Biochemist: The target is a bacterial DUF4102 domain-containing protein: MPLSDTSIRNAKSPEKPIKLADGGGLYLLLKPNGAKWWRLDYRFAGKRKTLSMGVYPEVGLKAARDKRDEAKRLLTDGIDPGENRKIQKAARTERAENRLHIYWIS

The starting design is an 89-residue minibinder: NNNAGLSPAARITRQMRQIRQLARSFLNRVFDAHERLGERRSLRSIKSEFLSMARAEFGVADEDDVEQALDMGSDAFLDVLDEVLAARQ

The two are predicted to dock like this:
């Protein structure tokens, strides 16, 4: 049941949103407007959660699977992939703010 | 067939290019204002204004798509910010 590049490329826009599963909670959400969004459904601390993994084709099949596998490793370590992403984005934002401050006073 | 001559995949690729072009143009204006007038703005203020412009310019109608589009726009903004700052140093 795994996806292939051919099946994704050839998938027609549906009348209503459909999920094309790849396995391990990863699926491609195919929208009527033709957009193809990668999403990962997972469980953490007894709650069901969904993590956005990007848009096809900017994020290809291999890249989406790599993102799923990384999230799975975090889950094995007891780390919420969604929370980890928020922490990483906050750290990136802080570094950008520091660079901007340096530019302002330079 | 909402956009003659462009597949859905081609539209998304074009939108990503346009978002990055918008970010570059916008950030250059912000930094030119600094050089000309001494203006300094927080990253939060600059990013918020950019995302507002990007959302209005590219019109994401589906609420399910808005969150992911904003996330992609924020990432594109920070990528371009790094590039523009590097070029001005």
């Amino acid at each position: 049941m795994p996806l292939s590049d051919t099946s994704i490329r050839n998938a027609k826009s549906p009348e209503k949103p459909i999920k094309l599963a790849d396995g391990g909670g990863l699926y491609l959400l195919l929208k009527p407007n033709g957009a193809k969004w990668w999403r990962l459904d997972y469980r953490f601390a007894g709650k069901r959660k969904t993590l956005s993994m990007g848009v096809y084709p900017e994020v290809g099949l291999k890249a989406a699977r790599d993102k799923r596998d990384e999230a799975k490793r975090l889950l094995t370590d007891g780390i919420d992939p969604g929370e980890n992403r928020k922490i990483q984005k906050a750290a990136r934002t802080e570094r950008a703010e520091n660079r901007l401050h340096i530019y302002w006073i330079s | 067939n909402n956009n003659a001559g462009l597949s859905p995949a081609a539209r998304i690729t074009r939108q990503m290019r346009q978002i990055r072009q918008l970010a570059r143009s916008f950030l250059n204006r912000v930094f030119d204002a600094h050089e000309r007038l001494g203006e300094r703005r927080s990253l939060r203020s600059i990013k918020s204004e950019f995302l507002s412009m990007a959302r209005a310019e590219f019109g994401v109608a589906d609420e399910d798509d808005v969150e992911q589009a904003l996330d992609m726009g924020s990432d594109a903004f920070l990528d371009v910010l790094d590039e523009v700052l590097a070029a001005r140093q």

How does it sit on the target?

Structural biologist: It covers two patches. On a target helix, binder Phe31, His34 and Leu43 gather around Leu100, Tyr103 and Trp104, while aspartates of binder helix 3 pair with Lys89, Arg92 and Arg99. The early parts of binder helices 1 and 3 meet strands and loops around target Trp37 and Pro57. Every structure and effect here is computed rather than measured.

Biochemist: After L43H, A69V and L78P, how does binding compare with the start?

Structural biologist: It is predicted to be far worse. Binder Leu43 lies against target Ala96, Glu97 and Leu100, whereas histidine keeps only Glu97. Val69 makes no lasting contact, and Pro78 still meets target Arg92 but may distort helix 3. Salt bridges to target Lys31 also disappear. The start remains the working design.

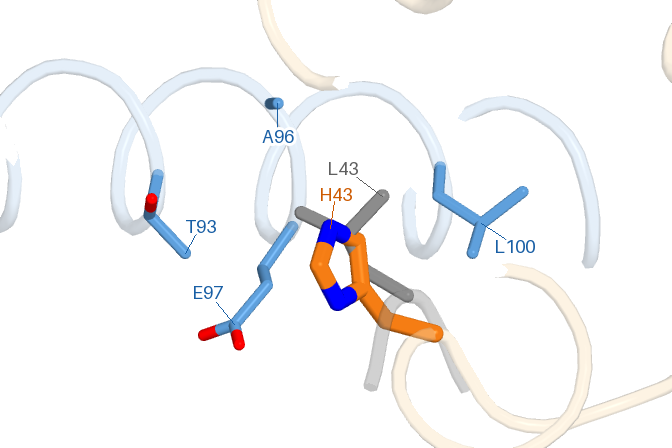
L43H is shown with the old side chain gray, the new one orange, and target Ala96, Glu97 and Leu100 blue. In every panel, a dashed line is a polar contact in that particular model; a bond that most other predictions lack is treated as absent in the text.

Biochemist: What do H34D and R41M do to recognition of the target?

Structural biologist: Predicted recognition suffers, so neither is kept. Binder His34 rests against target Tyr103 and Trp104, and aspartate trades that packing for a hydrogen bond to Trp104. In the binder's loop, Met41 loses the bond that the Arg41 backbone makes to the same tryptophan, perhaps because the loop settles differently.

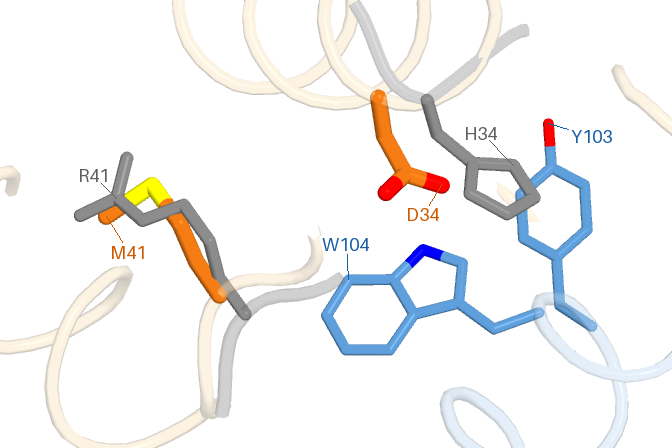
H34D and R41M appear beside target Tyr103 and Trp104.

Biochemist: Is the mutant with A61P and L78F a downgrade?

Structural biologist: No, a predicted upgrade, and it becomes the working design. In binder helix 3, Leu78 reaches only target Arg92, while phenylalanine also covers Thr93 and Ala96. The broader ring plausibly fills that surface better. Pro61 has no stable partner but may contribute by shaping its loop, where binder Asp62 switches from target Lys31 to Asn33.

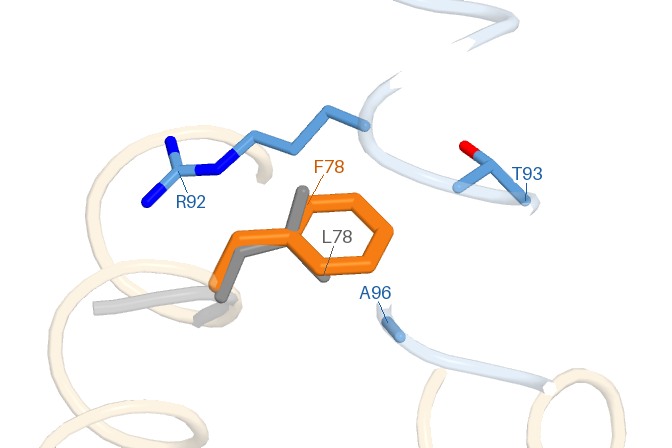
L78F is shown with target Arg92, Thr93 and Ala96.

Biochemist: Do R40Q and L81A weaken or strengthen the grip?

Structural biologist: They greatly weaken the predicted grip and are dropped. Binder Arg40 leans on target Trp104 and hydrogen-bonds to its backbone, while binder Leu81 only grazes target Ala96. The mutant cannot be placed reliably on the target, so there are no new contacts to explain the loss.

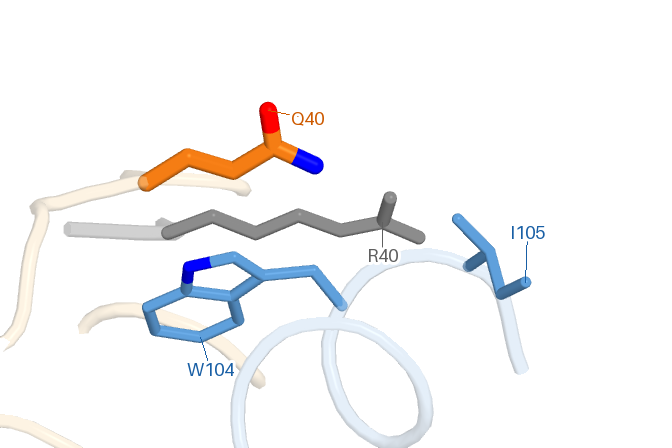
R40Q is shown with target Trp104 and Ile105.

Biochemist: Are A9D, H34F and R40P enhancing, neutral or detrimental for affinity?

Structural biologist: Enhancing, by prediction, and all three join the working design. Early in binder helix 1, Ala9 touches target Pro57. Aspartate keeps that contact and adds packing with target Tyr56 and a salt bridge to Lys36. Binder Phe34 retains target Tyr103 and Trp104, and binder Pro40 rests on Trp104 without arginine's hydrogen bond. Charge pairing and a less polar setting for the target's rings could both help, but their shares cannot be separated.

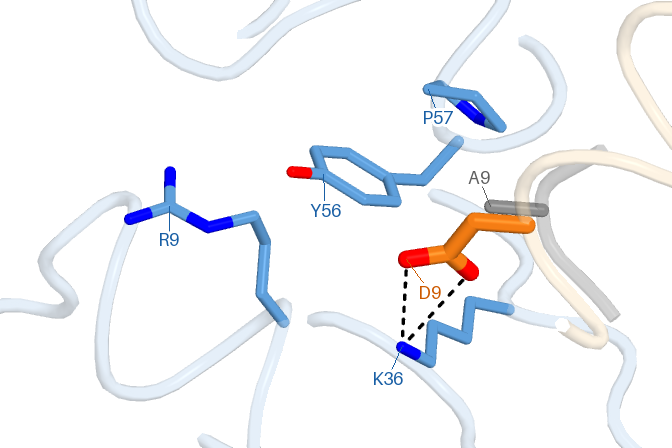
A9D appears among target Arg9, Lys36, Tyr56 and Pro57.

Biochemist: With D9V, S42E and F78H, how does binding compare with the working design?

Structural biologist: It is expected to be worse, so these are left behind. Binder Val9 preserves the packing but cannot pair with target Lys36. The smaller, more polar His78 holds target Arg92 while losing Thr93 and Ala96, and binder Glu42 gives up serine's faint touch on target Leu100. Undoing those earlier gains at 9 and 78 probably matters.

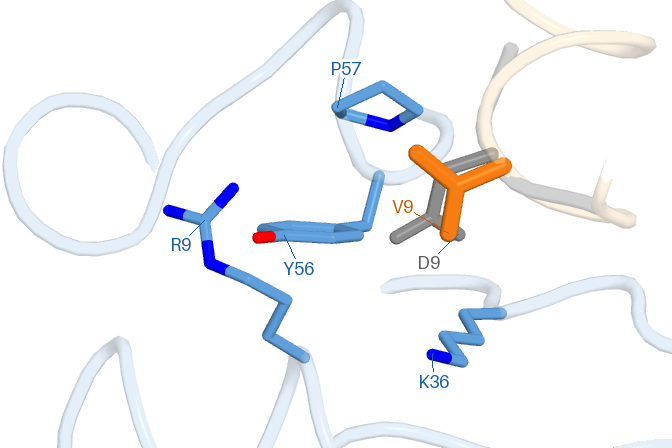
D9V is shown near target Lys36, Tyr56 and Pro57.

Biochemist: How do F34Q, Q68N and L85F affect recognition?

Structural biologist: Modelled recognition is essentially the same, and the working design stands. Binder Gln34 keeps target Trp104 but loses Tyr103. In helix 3, the shorter Asn68 stays on target Trp37 and hydrogen-bonds to Ser52 instead of Arg39 and the Gly54 backbone. Binder Phe85 exchanges target Tyr103 for Leu100. The new contacts may offset the lost ones.

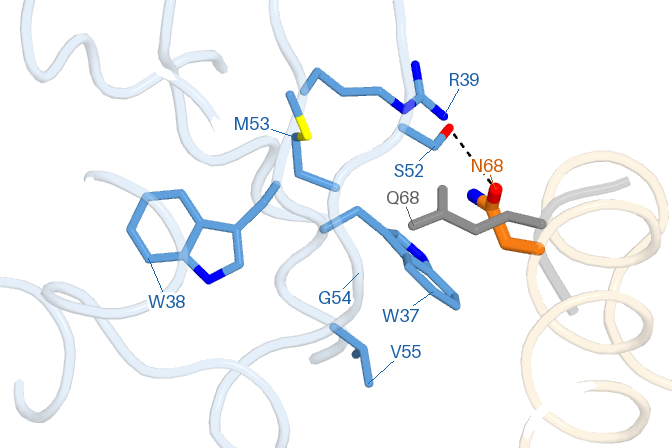
Q68N appears with target Trp37, Arg39, Ser52 and Gly54.

Biochemist: Should the F34Y, R41K and I46E mutant count as a downgrade?

Structural biologist: Yes, a large predicted downgrade, and it is set aside. The binder shifts on the target. Its Tyr34 loses target Tyr103, and Lys41 loses the backbone bond to target Trp104 despite staying positive. Ile46 in binder helix 2 lies against that tryptophan, but glutamate does not. A charge may be poorly tolerated in this nonpolar cluster, though the shift makes blame hard to assign.

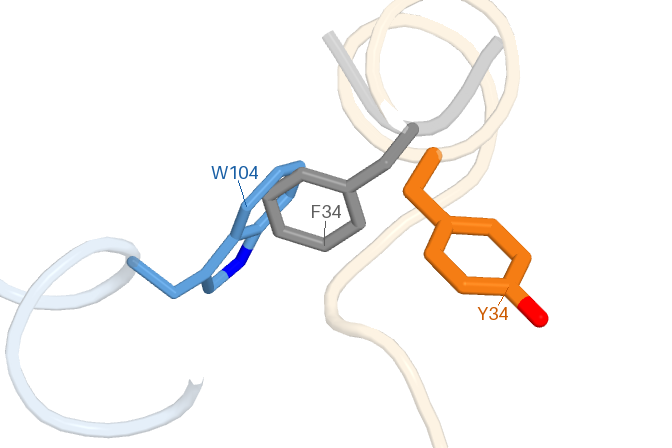
F34Y is shown beside target Trp104, with the old binder laid onto the new pose.

Biochemist: Do P40V and D71Y tighten or loosen the hold?

Structural biologist: They loosen the computed hold and are not retained. Binder Val40 still meets target Trp104, but binder Ile46 loses it, possibly because the loop is less constrained without proline. In helix 3, Tyr71 replaces a salt bridge to target Lys89 with packing against Arg85 and Lys89, which may suit that positive patch less well.

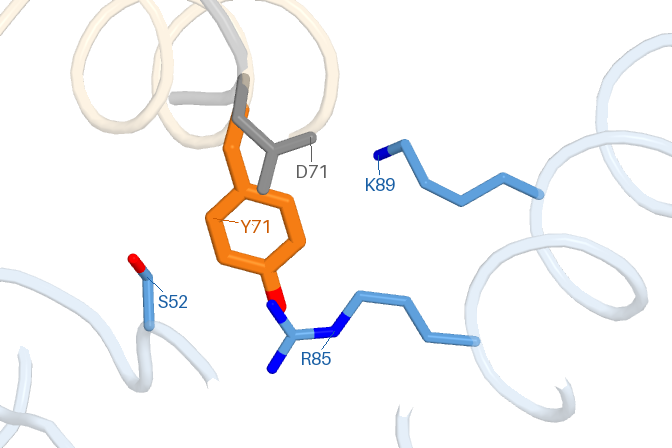
D71Y appears with target Ser52, Arg85 and Lys89.

Biochemist: How would you classify the effect of R41F and D62K on affinity?

Structural biologist: Detrimental in the prediction, so neither carries forward. Binder Phe41 merely brushes target Trp104, and the backbone bond is gone again. In the other binder loop, Lys62 loses aspartate's hydrogen bond to target Asn33, and its positive charge may be unwelcome near target Lys31.

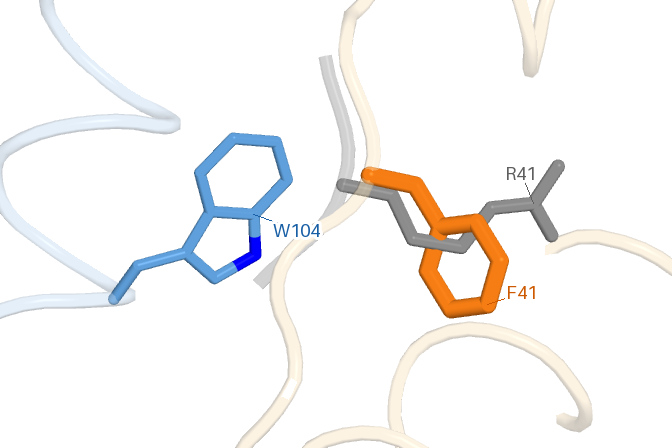
R41F is shown next to target Trp104.

Biochemist: Following I12T and G73Y, how does the binder compare?

Structural biologist: It is predicted to bind better and becomes the working design. In helix 1, Thr12 touches target Val55 and Pro57 just as isoleucine does, and neither glycine nor tyrosine at binder position 73 has a steady target partner. Binder Arg11 gains a hydrogen bond to the target's Asn33 backbone, while binder Asp65 loses one to target Trp37. Replacing glycine might steady helix 3, but the contacts offer no clear explanation.

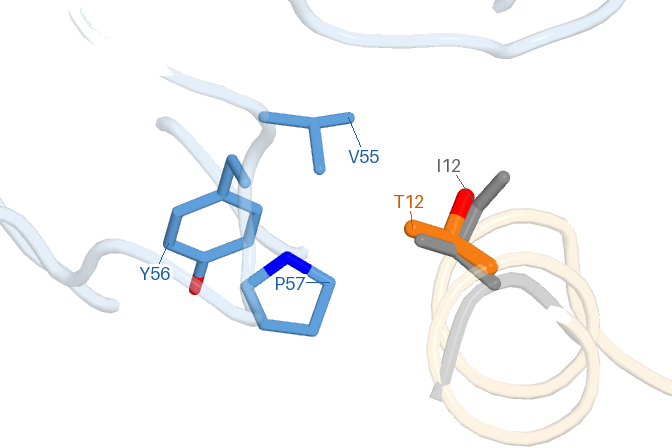
I12T appears beside target Val55, Tyr56 and Pro57.

Biochemist: What happens to recognition with F31I and D65I?

Structural biologist: It looks essentially unchanged in the prediction, so the working design stays. Binder Ile31 keeps target Tyr103 but loses Leu100 and Trp104. Binder Ile65 swaps salt bridges to target Lys31 and Arg39 for packing on Lys31 and Trp37. The neighbouring binder Asp64 picks up both charged partners, which may compensate.

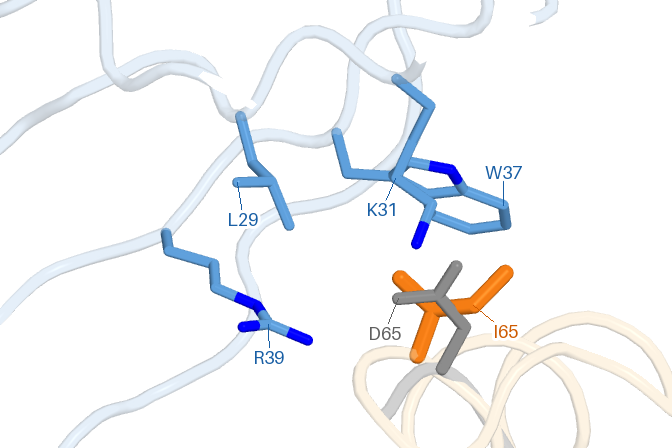
D65I is shown with target Lys31, Trp37 and Arg39.

Biochemist: Is D9G with Q68E a step down?

Structural biologist: Yes, a steep predicted drop, and both are discarded. Binder Gly9 loses target Lys36 and Tyr56 and scarcely reaches Pro57, while nearby binder Pro8 and Arg11 lose their contacts too. Binder Glu68 keeps its packing, forms a salt bridge with target Arg39 and hydrogen-bonds to Ser52. That suggests trouble at the start of helix 1, without clearing glutamate.

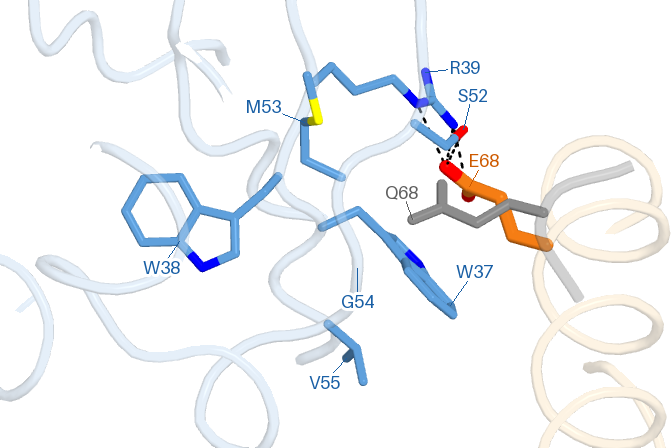
Q68E appears among target Trp37, Arg39 and Ser52.

Biochemist: Do R20K and D82M strengthen or weaken the grip?

Structural biologist: Neither, the modelled grip is about the same, and they are not adopted. Lys20 in binder helix 1 loses the salt bridge to target Glu58. Binder Met82 gives up bridges to target Arg92 and Arg99 and settles against Ala96. Binder Asp75 takes over from Asp79 in pairing with target Arg92, suggesting that these acids can cover for one another.

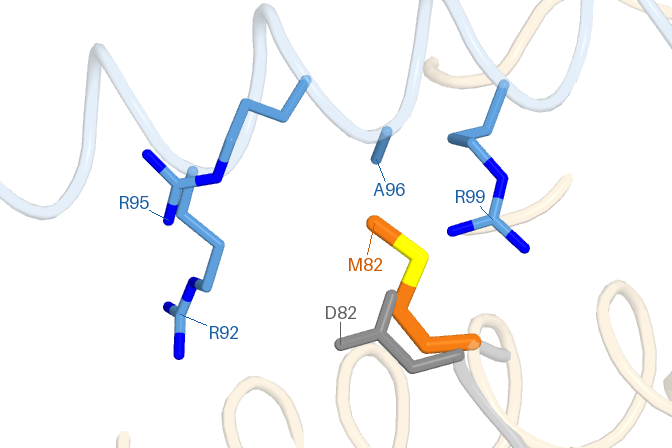
D82M is shown with target Arg92, Ala96 and Arg99.

Biochemist: Is Q68E with F78G enhancing, neutral or detrimental?

Structural biologist: Detrimental to predicted affinity, so the working design is unchanged. Binder Glu68 again pairs with target Arg39. Binder Gly78 offers only a backbone hydrogen bond to target Arg92, where the ring covers Arg92, Thr93 and Ala96. Lost packing and a more flexible helix are plausible causes, although Q68E never appears alone.

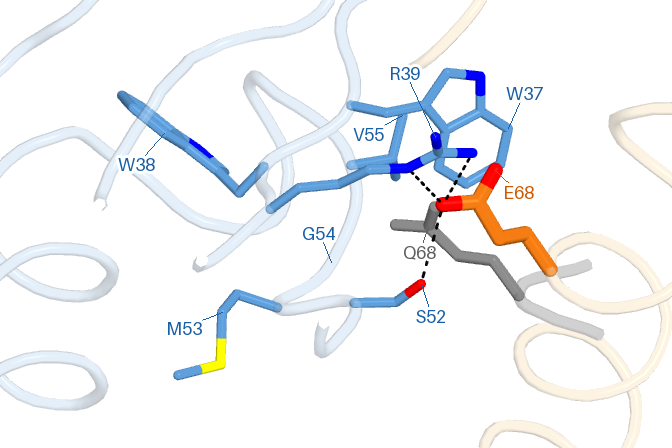
Q68E is shown near target Trp37, Arg39, Ser52 and Gly54.

Biochemist: After E35K, D79N and A86I, how does binding compare?

Structural biologist: It is predicted to be comparable, and the mutations are not kept. Binder Lys35 loses glutamate's hydrogen bond to target Tyr103, and binder Ile86 loses alanine's marginal touch on target Arg99. Binder Asn79 holds target Arg92 by a hydrogen bond in place of a salt bridge. That arginine also loses binder Asp82 but gains Asp75, which may cushion the change.

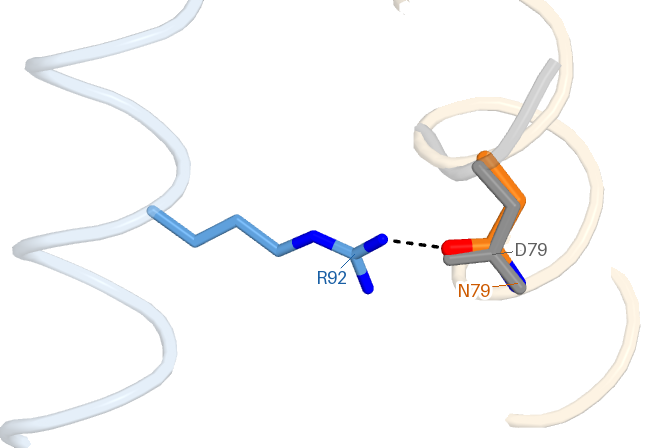
D79N appears beside target Arg92.

Biochemist: Which design comes out best overall?

Structural biologist: The one carrying A9D, I12T, H34F, R40P, A61P, G73Y and L78F. It is predicted to bind far better than the start, with a confidently modelled interface: NNNAGLSPDARTTRQMRQIRQLARSFLNRVFDAFERLGEPRSLRSIKSEFLSMARAEFGVPDEDDVEQALDMYSDAFFDVLDEVLAARQ

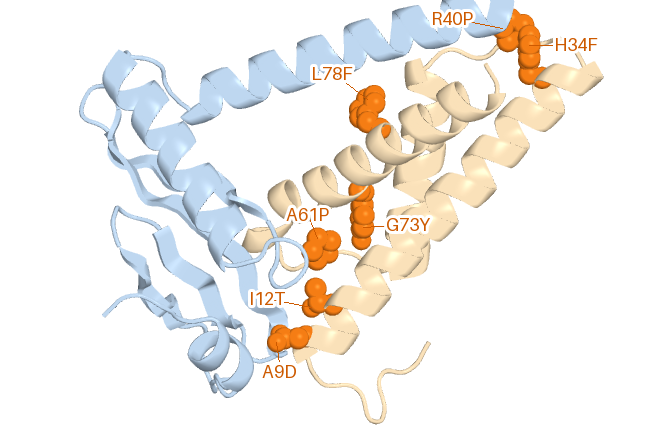
The final complex shows the target in pale blue and the binder in pale orange, with side chains that differ from the start as orange spheres.

Biochemist: So what does this target want from a binder?

Structural biologist: The mutations come in groups, so preferences at single positions are inferences. On the target helix, the predictions favor nonpolar cover for Leu100, Tyr103 and Trp104, supplied by binder Phe31, Phe34, Pro40, Leu43 and Ile46, although 31 and 34 tolerate some change. They also favor binder Arg41, whose backbone bond vanishes with every replacement tried, and a large hydrophobic ring at 78 spanning target Arg92, Thr93 and Ala96.

On the other patch, they favor an acid at binder position 9 facing target Lys36, with binder Thr12, Gln68 and Met72 covering the surface around target Trp37 and Val55. Acids along helix 3 complement the target's lysines and arginines, with apparent latitude at 65, 79 and 82 and perhaps less at 71.

The predictions argue against proline, glycine or histidine at binder position 78, polar or charged replacements at 43 and 46, and removing the acid at 9. They also advise caution with glutamine or valine at 40, lysine at 62 and glutamate at 68, which appear only in mutants expected to bind worse.